# A nanobody against Fodinicurvata dihydroneopterin aldolase

The nanobody covered a largely helical surface of dihydroneopterin aldolase, an enzyme of folate biosynthesis. Two helical stretches and the loop between them presented many charged side chains, interspersed with a few nonpolar patches. All structures and binding outcomes described here were predicted by computation, and none was measured.

Target sequence: MTEDTKRLQDSSESEPMAFNPEQSSYTRMFLQDVLLNLKVGIAEWERHPDKRQRVLVDVDCFMRQERHEGTSINDVLDYNRLYEYLMTWQERPHTDLLETLAEELADVCFQDSRVEACRVRIRKPDIYWNAGAAGIEFHRRRESRNAQAE

Starting nanobody: QVQLVESGGGLVQAGGSLRLSCAASGNISDVLLMGWYRQTPGSQRELVATITILTGRSAGNTNYVDSVKGRFTISGDNAKNTVYLQMSSLKPEDTAVYYCNLLLFPPGSSRLEKYWGQGTQVTVSS

Predicted complex (target, then binder):
Amino acid sequence: MTEDTKRLQDSSESEPMAFNPEQSSYTRMFLQDVLLNLKVGIAEWERHPDKRQRVLVDVDCFMRQERHEGTSINDVLDYNRLYEYLMTWQERPHTDLLETLAEELADVCFQDSRVEACRVRIRKPDIYWNAGAAGIEFHRRRESRNAQAE
Amino acid sequence: QVQLVESGGGLVQAGGSLRLSCAASGNISDVLLMGWYRQTPGSQRELVATITILTGRSAGNTNYVDSVKGRFTISGDNAKNTVYLQMSSLKPEDTAVYYCNLLLFPPGSSRLEKYWGQGTQVTVSS
């Protein structure tokens, strides 16, 4: 079991190894249940010029890093940047798809070079009277460079 | 010290076109969002269009208010820290002072700061 699993993992491509929490220590930085009132959606009632709906955002950033040993707060992944970024969504003109916002948020996560992977989830809790929410969730890993096999 | 310089305003006949530019200069690290607002005398500034700008990537998602959708196009040039608003099929109701707005994180800061240009007049004659 372990020998065969290790061989399969080790015998893969020349590309850099994808981030795997089971193979290294990691730090998870996150925001959970960030409530925003957005102009969003493709349904006719969602596109009314004055219509805003509640949206819940979750974001996780994963970094391959052991316990923090830095001397200042600037040495840690700063969830305040993500929070400030998310607040900008409330002032935007209408966005049709949640996917558009989720992809942009993932890009913002990767602006910090220490982030190896992220999870982004956006939910509409009010869209159906008999469902808790509907939404989308992305799981992304940082893209690898082809030359890193050296 | 971030400065925003708008240009490209002027007088144009209804149905005409103009292209506004907004160039950002100064100590800029992470530009996040640029937008265009407009204001008529006695009214609040209203949002027209936004574009997300991330350092090291192509200019990103654009959004428009309904009144300009299909007529105005916002675009960006990350290398020049410049945003453009191409305005077509102009109407007299588009007459306003147009302001550029920039949201960014200063170097080493997690606090978002907002900057405004001085504005450029657009006048659409009927």

Residues were numbered sequentially along each chain, without an antibody numbering scheme. In the starting model, CDR3 lay along target N80, R81 and E84, CDR1 reached R81 and Y85, and CDR2 met R92 and the helix bearing E104, D107, V108 and Q111. Framework residues covered the target loop around P93. All mutations were in the binder. Each mutant was made from the running best, initially the starting nanobody, and compared with it.

## CDR3 and its neighbours near target R81

G108Y+L112P was predicted to be severely damaging. Binder G108 had no stable partner, whereas L112 had rested against target E84, and the mutant could not be placed reliably on the target. Losing a flexible glycine and introducing a rigid proline might each have distorted CDR3, but their effects were not separated.

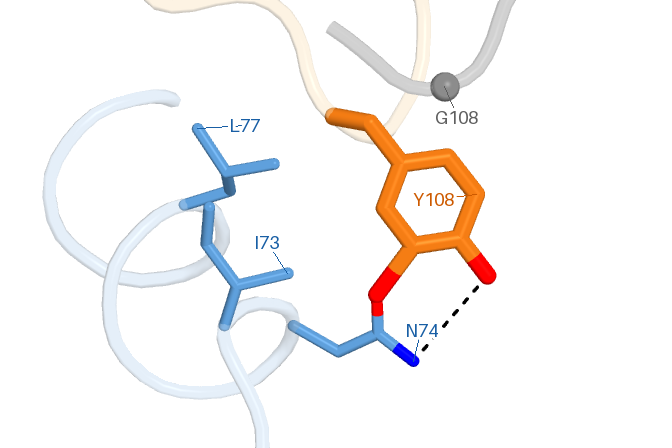
G108Y is shown near target I73, N74 and L77, with the old side chain in gray, the new one in orange and target residues in blue. In every panel, a dashed line is a polar contact in that particular model; a bond that most other predictions lack is treated as absent in the text.

L32G+L112S was also expected to hurt badly. Binder L32 in CDR1 had lain against target Y85, and L112 against E84. No dependable complex emerged with the smaller residues. Both mutations removed nonpolar surface from the interface, a plausible cause of the decline, although neither could be blamed individually.

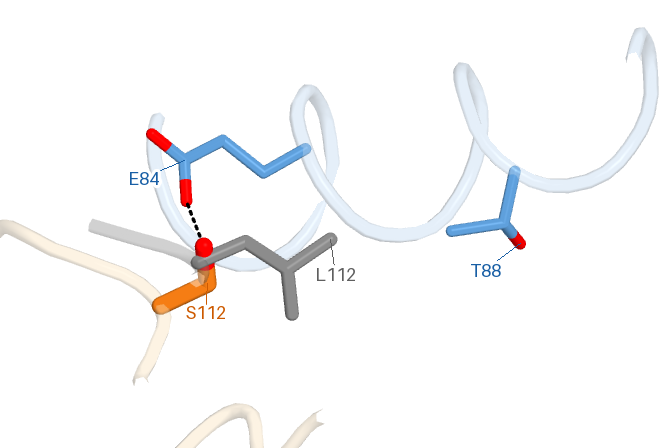
L112S is shown with target E84 and T88.

On its own, S110H was predicted to be harmful. This CDR3 serine had hydrogen-bonded to target D78 and N80, engaged N80 through its backbone as well, and nestled against N80 and R81. The histidine mutant's position on the target was uncertain. A small hydroxyl side chain probably fitted this polar niche in a way that an imidazole ring could not.

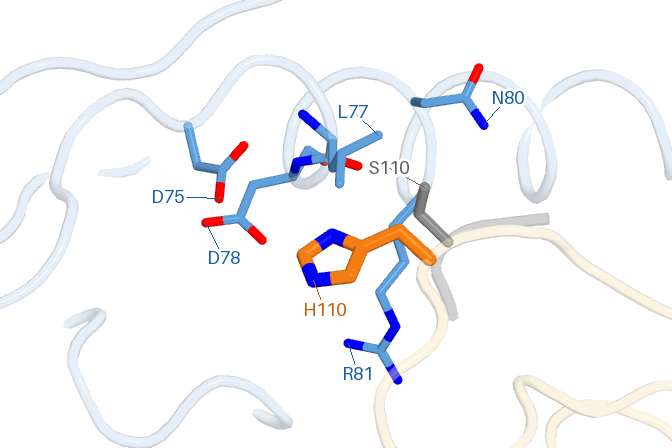
S110H is shown among target D75, L77, D78, N80 and R81.

The prediction for T52Q+S110R was strongly deleterious. Besides replacing the same serine, it altered binder T52 in CDR2, which had hydrogen-bonded to target R92 and E104. No trustworthy binding geometry was obtained. Glutamine might have overreached the threonine's partners, while arginine would have brought bulk and positive charge close to target R81. The starting nanobody remained the running best.

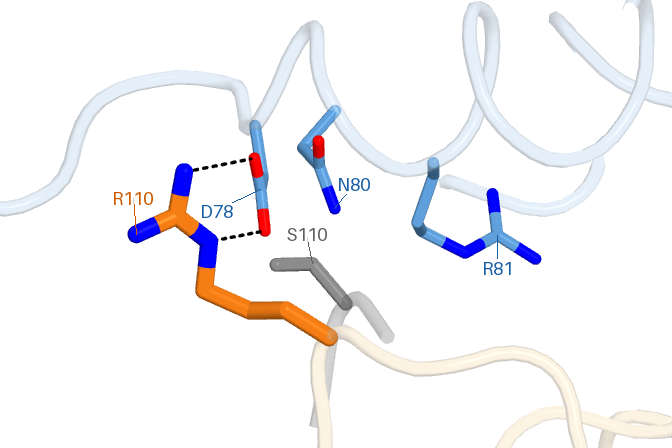
S110R is shown with target D78, N80 and R81.

## CDR1 and CDR2 between target T88 and Q111

V31I+L33I, a pair of conservative CDR1 mutations, was predicted to be beneficial and became the running best. Binder position 31 lacked a steady partner both before and after. L33 had only grazed target T88 and R92, whereas I33 settled against T88, suggesting that the β-branched side chain fitted this spot better. Elsewhere, binder T55 gained a hydrogen bond to target Q111, while binder N61 lost its contacts with T100 and N63 its hydrogen bond to T95. The improvement thus accompanied a redistribution of contacts and could be credited only to the pair.

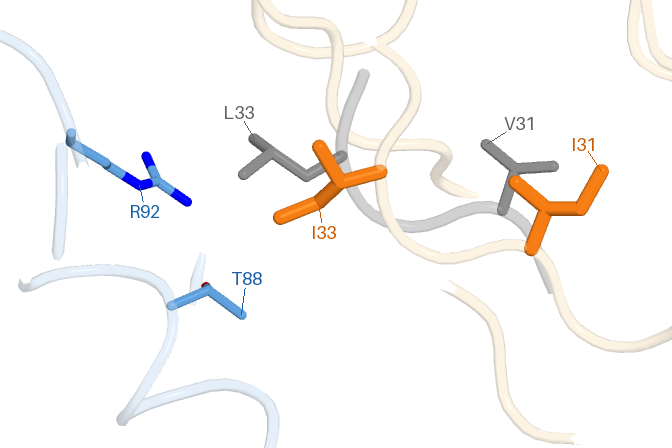
L33I and V31I are shown with target T88 and R92.

T55K+L103A was expected to help, and both mutations were carried forward. In CDR2, K55 kept the backbone hydrogen bond to target Q111 but lost the additional bond made by threonine. In CDR3, L103 had brushed target T88, and A103 had no regular contact. These local changes did not explain the gain. However, binder K114 now formed a salt bridge with target E91, and binder S110 leaned on R81, so CDR3 may have seated itself more favorably.

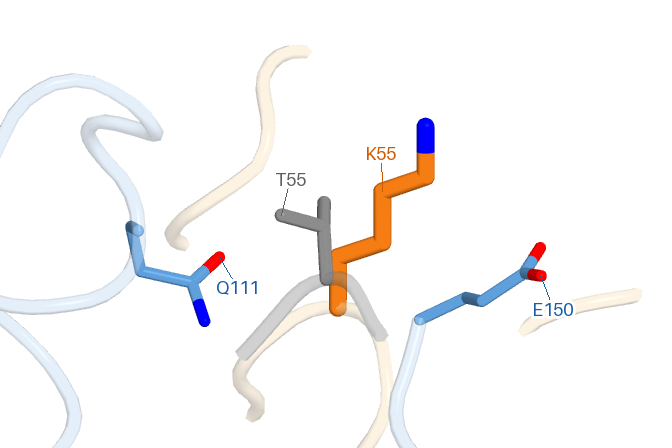
T55K is shown with target Q111 and E150.

I31T+T52H was predicted to be highly damaging. In the running best, binder I31 had come to rest against target V108, and T52 still linked R92 and E104. The mutant yielded no reliable arrangement of the two proteins. Threonine would have offered the valine less nonpolar surface, and histidine might have crowded the space between the two charged residues.

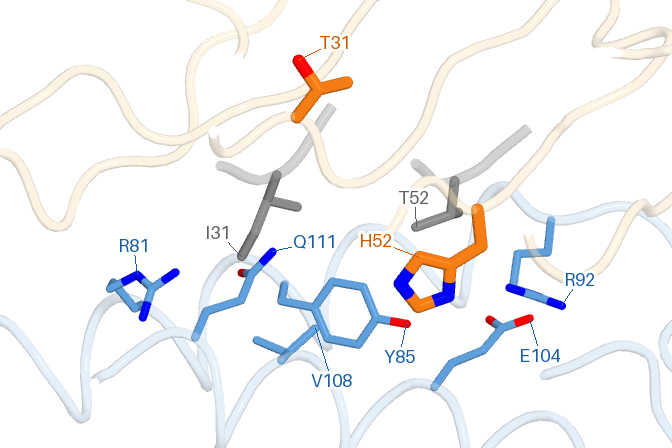
T52H and I31T are shown with target R81, Y85, R92, E104, V108 and Q111.

D30Y+T52K was likewise expected to hurt considerably. Binder D30 in CDR1 had formed a salt bridge with target R81 and touched Q111, and T52 had bonded to R92 and E104. The new contacts could not be determined with confidence. Tyrosine removed the charge that complemented R81, and lysine, although a potential partner for E104, would also have approached R92. Glutamine, histidine and lysine were all longer than threonine, consistent with limited room at position 52, but each had been accompanied by another mutation.

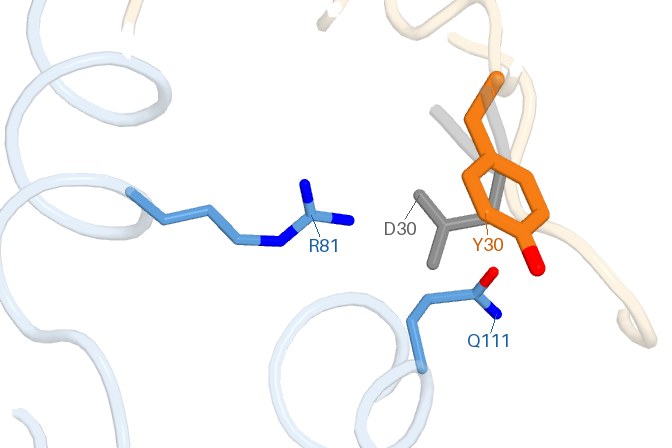
D30Y is shown near target R81 and Q111, with the mutant superimposed on the earlier design's pose.

## CDR3 beside target E84

R111H+L112F was predicted to be very harmful. Binder R111 had made only glancing contact with target N80, and histidine similarly skimmed N80 and E84. F112 lay against target T88 instead of the leucine's partner, E84. Binder S110 lost its contact with R81, although L54 gained one with Q111. The aromatic ring may have displaced CDR3, though the loss of the arginine could also have contributed.

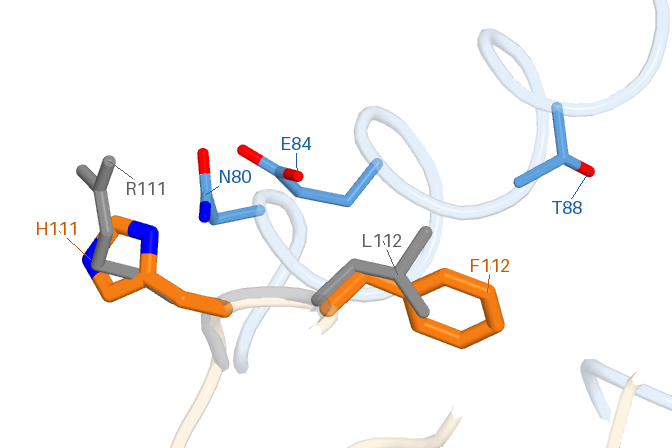
L112F and R111H are shown with target N80, E84 and T88.

The single mutation L112Y was predicted to be strongly deleterious. The leucine had lain against target E84, presumably along the nonpolar stem of the glutamate, while the tyrosine mutant had no well-defined placement. This result isolated position 112 as sensitive. Together with the paired mutants containing proline, serine or phenylalanine, it suggested a preference for a medium-sized aliphatic side chain.

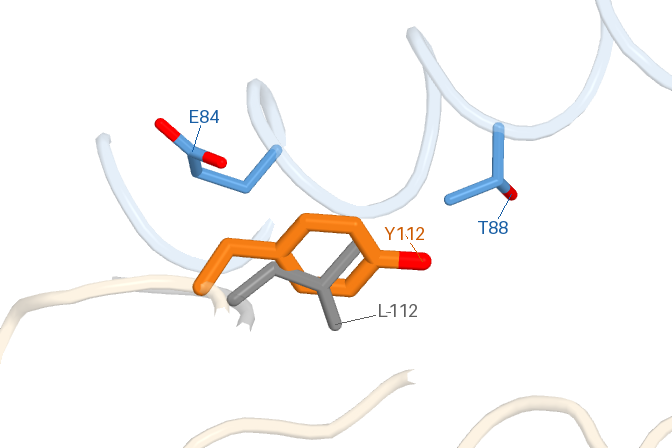
L112Y is shown near target E84 and T88, with the mutant overlaid on the earlier design's pose.

## CDR1 and CDR2 around target D107

In CDR2, T50S+L54W was expected to hurt substantially. Binder T50 had rested on target P93, a contact that serine, lacking the methyl group, did not maintain. L54 had covered target D107 and V108, whereas W54 met D107 and Q111 and left V108. The backbone hydrogen bond from binder K55 to Q111 disappeared, as did the contact of S110 with R81. Tryptophan may have been too large to sit down on the helix, but the loss at P93 offered another explanation.

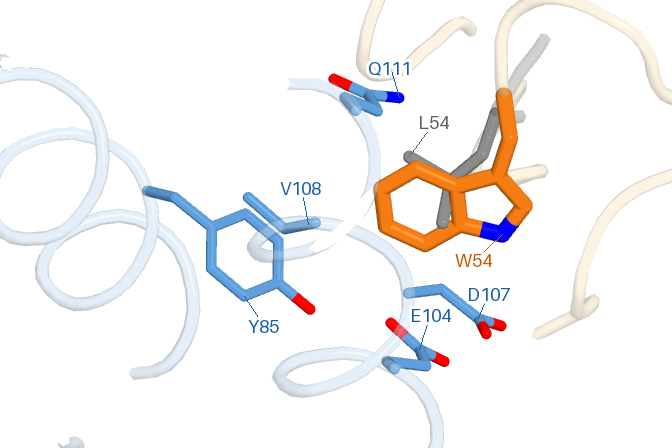
L54W is shown with target Y85, E104, D107, V108 and Q111.

For I31A+R57Y, the predicted effect was severely damaging. Binder I31 had contacted target V108, and R57 in CDR2 had lain along D107 and formed a salt bridge with it. No credible complex was found for the mutant. Alanine was probably too short to reach the valine, and tyrosine could not supply the positive charge, so either mutation might have been responsible.

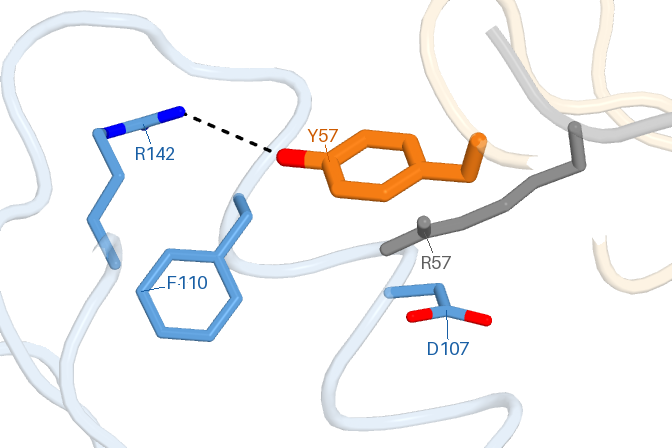
R57Y is shown with target D107, F110 and R142.

D30Q+G56L was predicted to be markedly harmful. Binder Q30 retained a hydrogen bond to target R81, but the aspartate's salt bridge and its contact with Q111 were gone. In CDR2, G56 had just reached target E150, and L56 was similarly marginal against R145. Binder K55 again lost its backbone bond to Q111. A neutral amide was probably a weaker partner for the arginine, and replacing glycine may have altered the adjacent backbone.

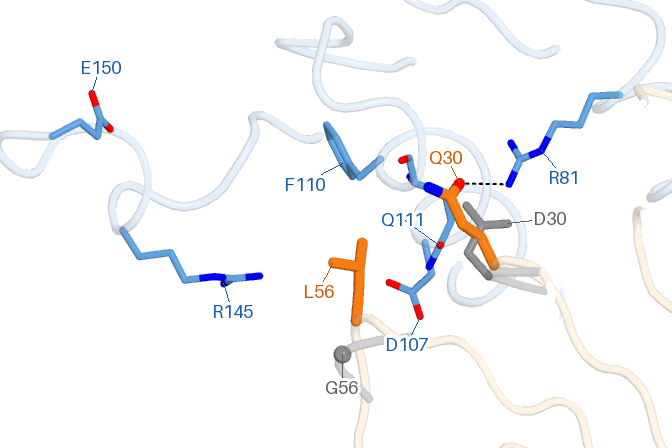
D30Q and G56L are shown with target R81, D107, F110, Q111, R145 and E150.

L54I was predicted to be advantageous and became the running best. Where the binder's leucine had contacted target D107 and V108, isoleucine kept both and extended to E104 and Q111. Binder F105 in CDR3 also gained contact with target Y85. Because the two side chains were isomers, the benefit probably came from shape, with branching near the backbone fitting the helix more closely.

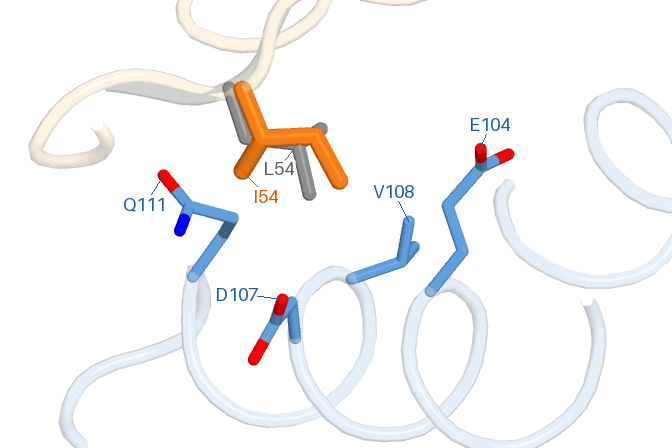
L54I is shown with target E104, D107, V108 and Q111.

I28L was predicted to be neutral and was not retained. Neither residue at this CDR1 position made a lasting contact with the target, which plausibly explained the tolerance. Binder S110 gained packing against target N80, without an appreciable change in the outcome.

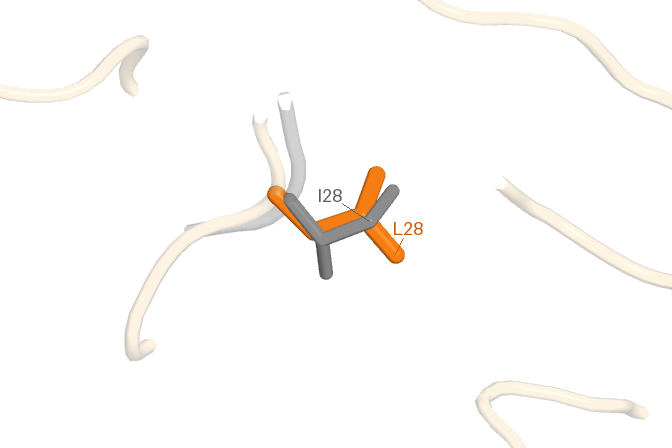
I28L is shown with no target residue close enough to be drawn.

## The whole interface

The best design overall carried V31I+L33I+L54I+T55K+L103A. It was predicted to bind far better than the starting nanobody, and its interface was modelled with confidence.

Final nanobody: QVQLVESGGGLVQAGGSLRLSCAASGNISDILIMGWYRQTPGSQRELVATITIIKGRSAGNTNYVDSVKGRFTISGDNAKNTVYLQMSSLKPEDTAVYYCNLALFPPGSSRLEKYWGQGTQVTVSS

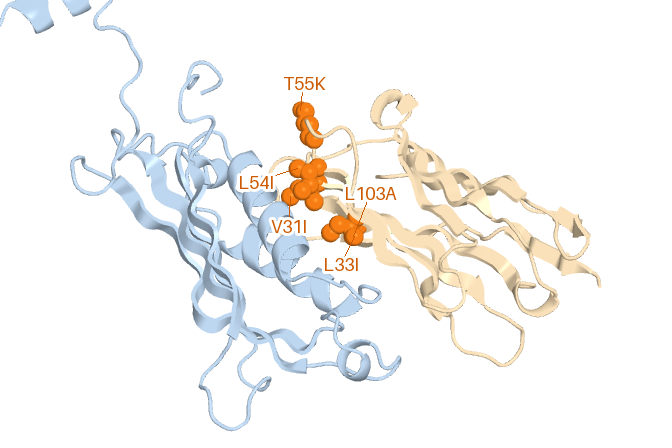
The final complex is shown with the target in pale blue, the binder in pale orange and the side chains that differ from the start as orange spheres.

The predictions favored compact aliphatic side chains against the target helices: binder I54 across E104, D107, V108 and Q111, I31 against V108, I33 against T88 and L112 against E84. Binder F105 provided an aromatic contact over R81, E84 and Y85, while L47, T50, N63 and V65 surrounded target P93. Complementary charges accompanied this packing, with binder D30, R57 and K114 paired with target R81, D107 and E91, respectively. Small polar residues appeared to suit binder position 110, beside target N80 and R81, and position 52, between R92 and E104. Binder N61 also hydrogen-bonded to E104, and the K55 backbone to Q111.

The clearest changes to avoid, supported by single mutants, were tyrosine at binder position 112 and histidine at 110. Paired mutants argued less directly against enlarging position 52, placing tryptophan at 54, shrinking 31, or removing the charges at 30 and 57. Overall, the predictions favored preserving the salt bridges and small polar contacts while refining the shape of the aliphatic side chains.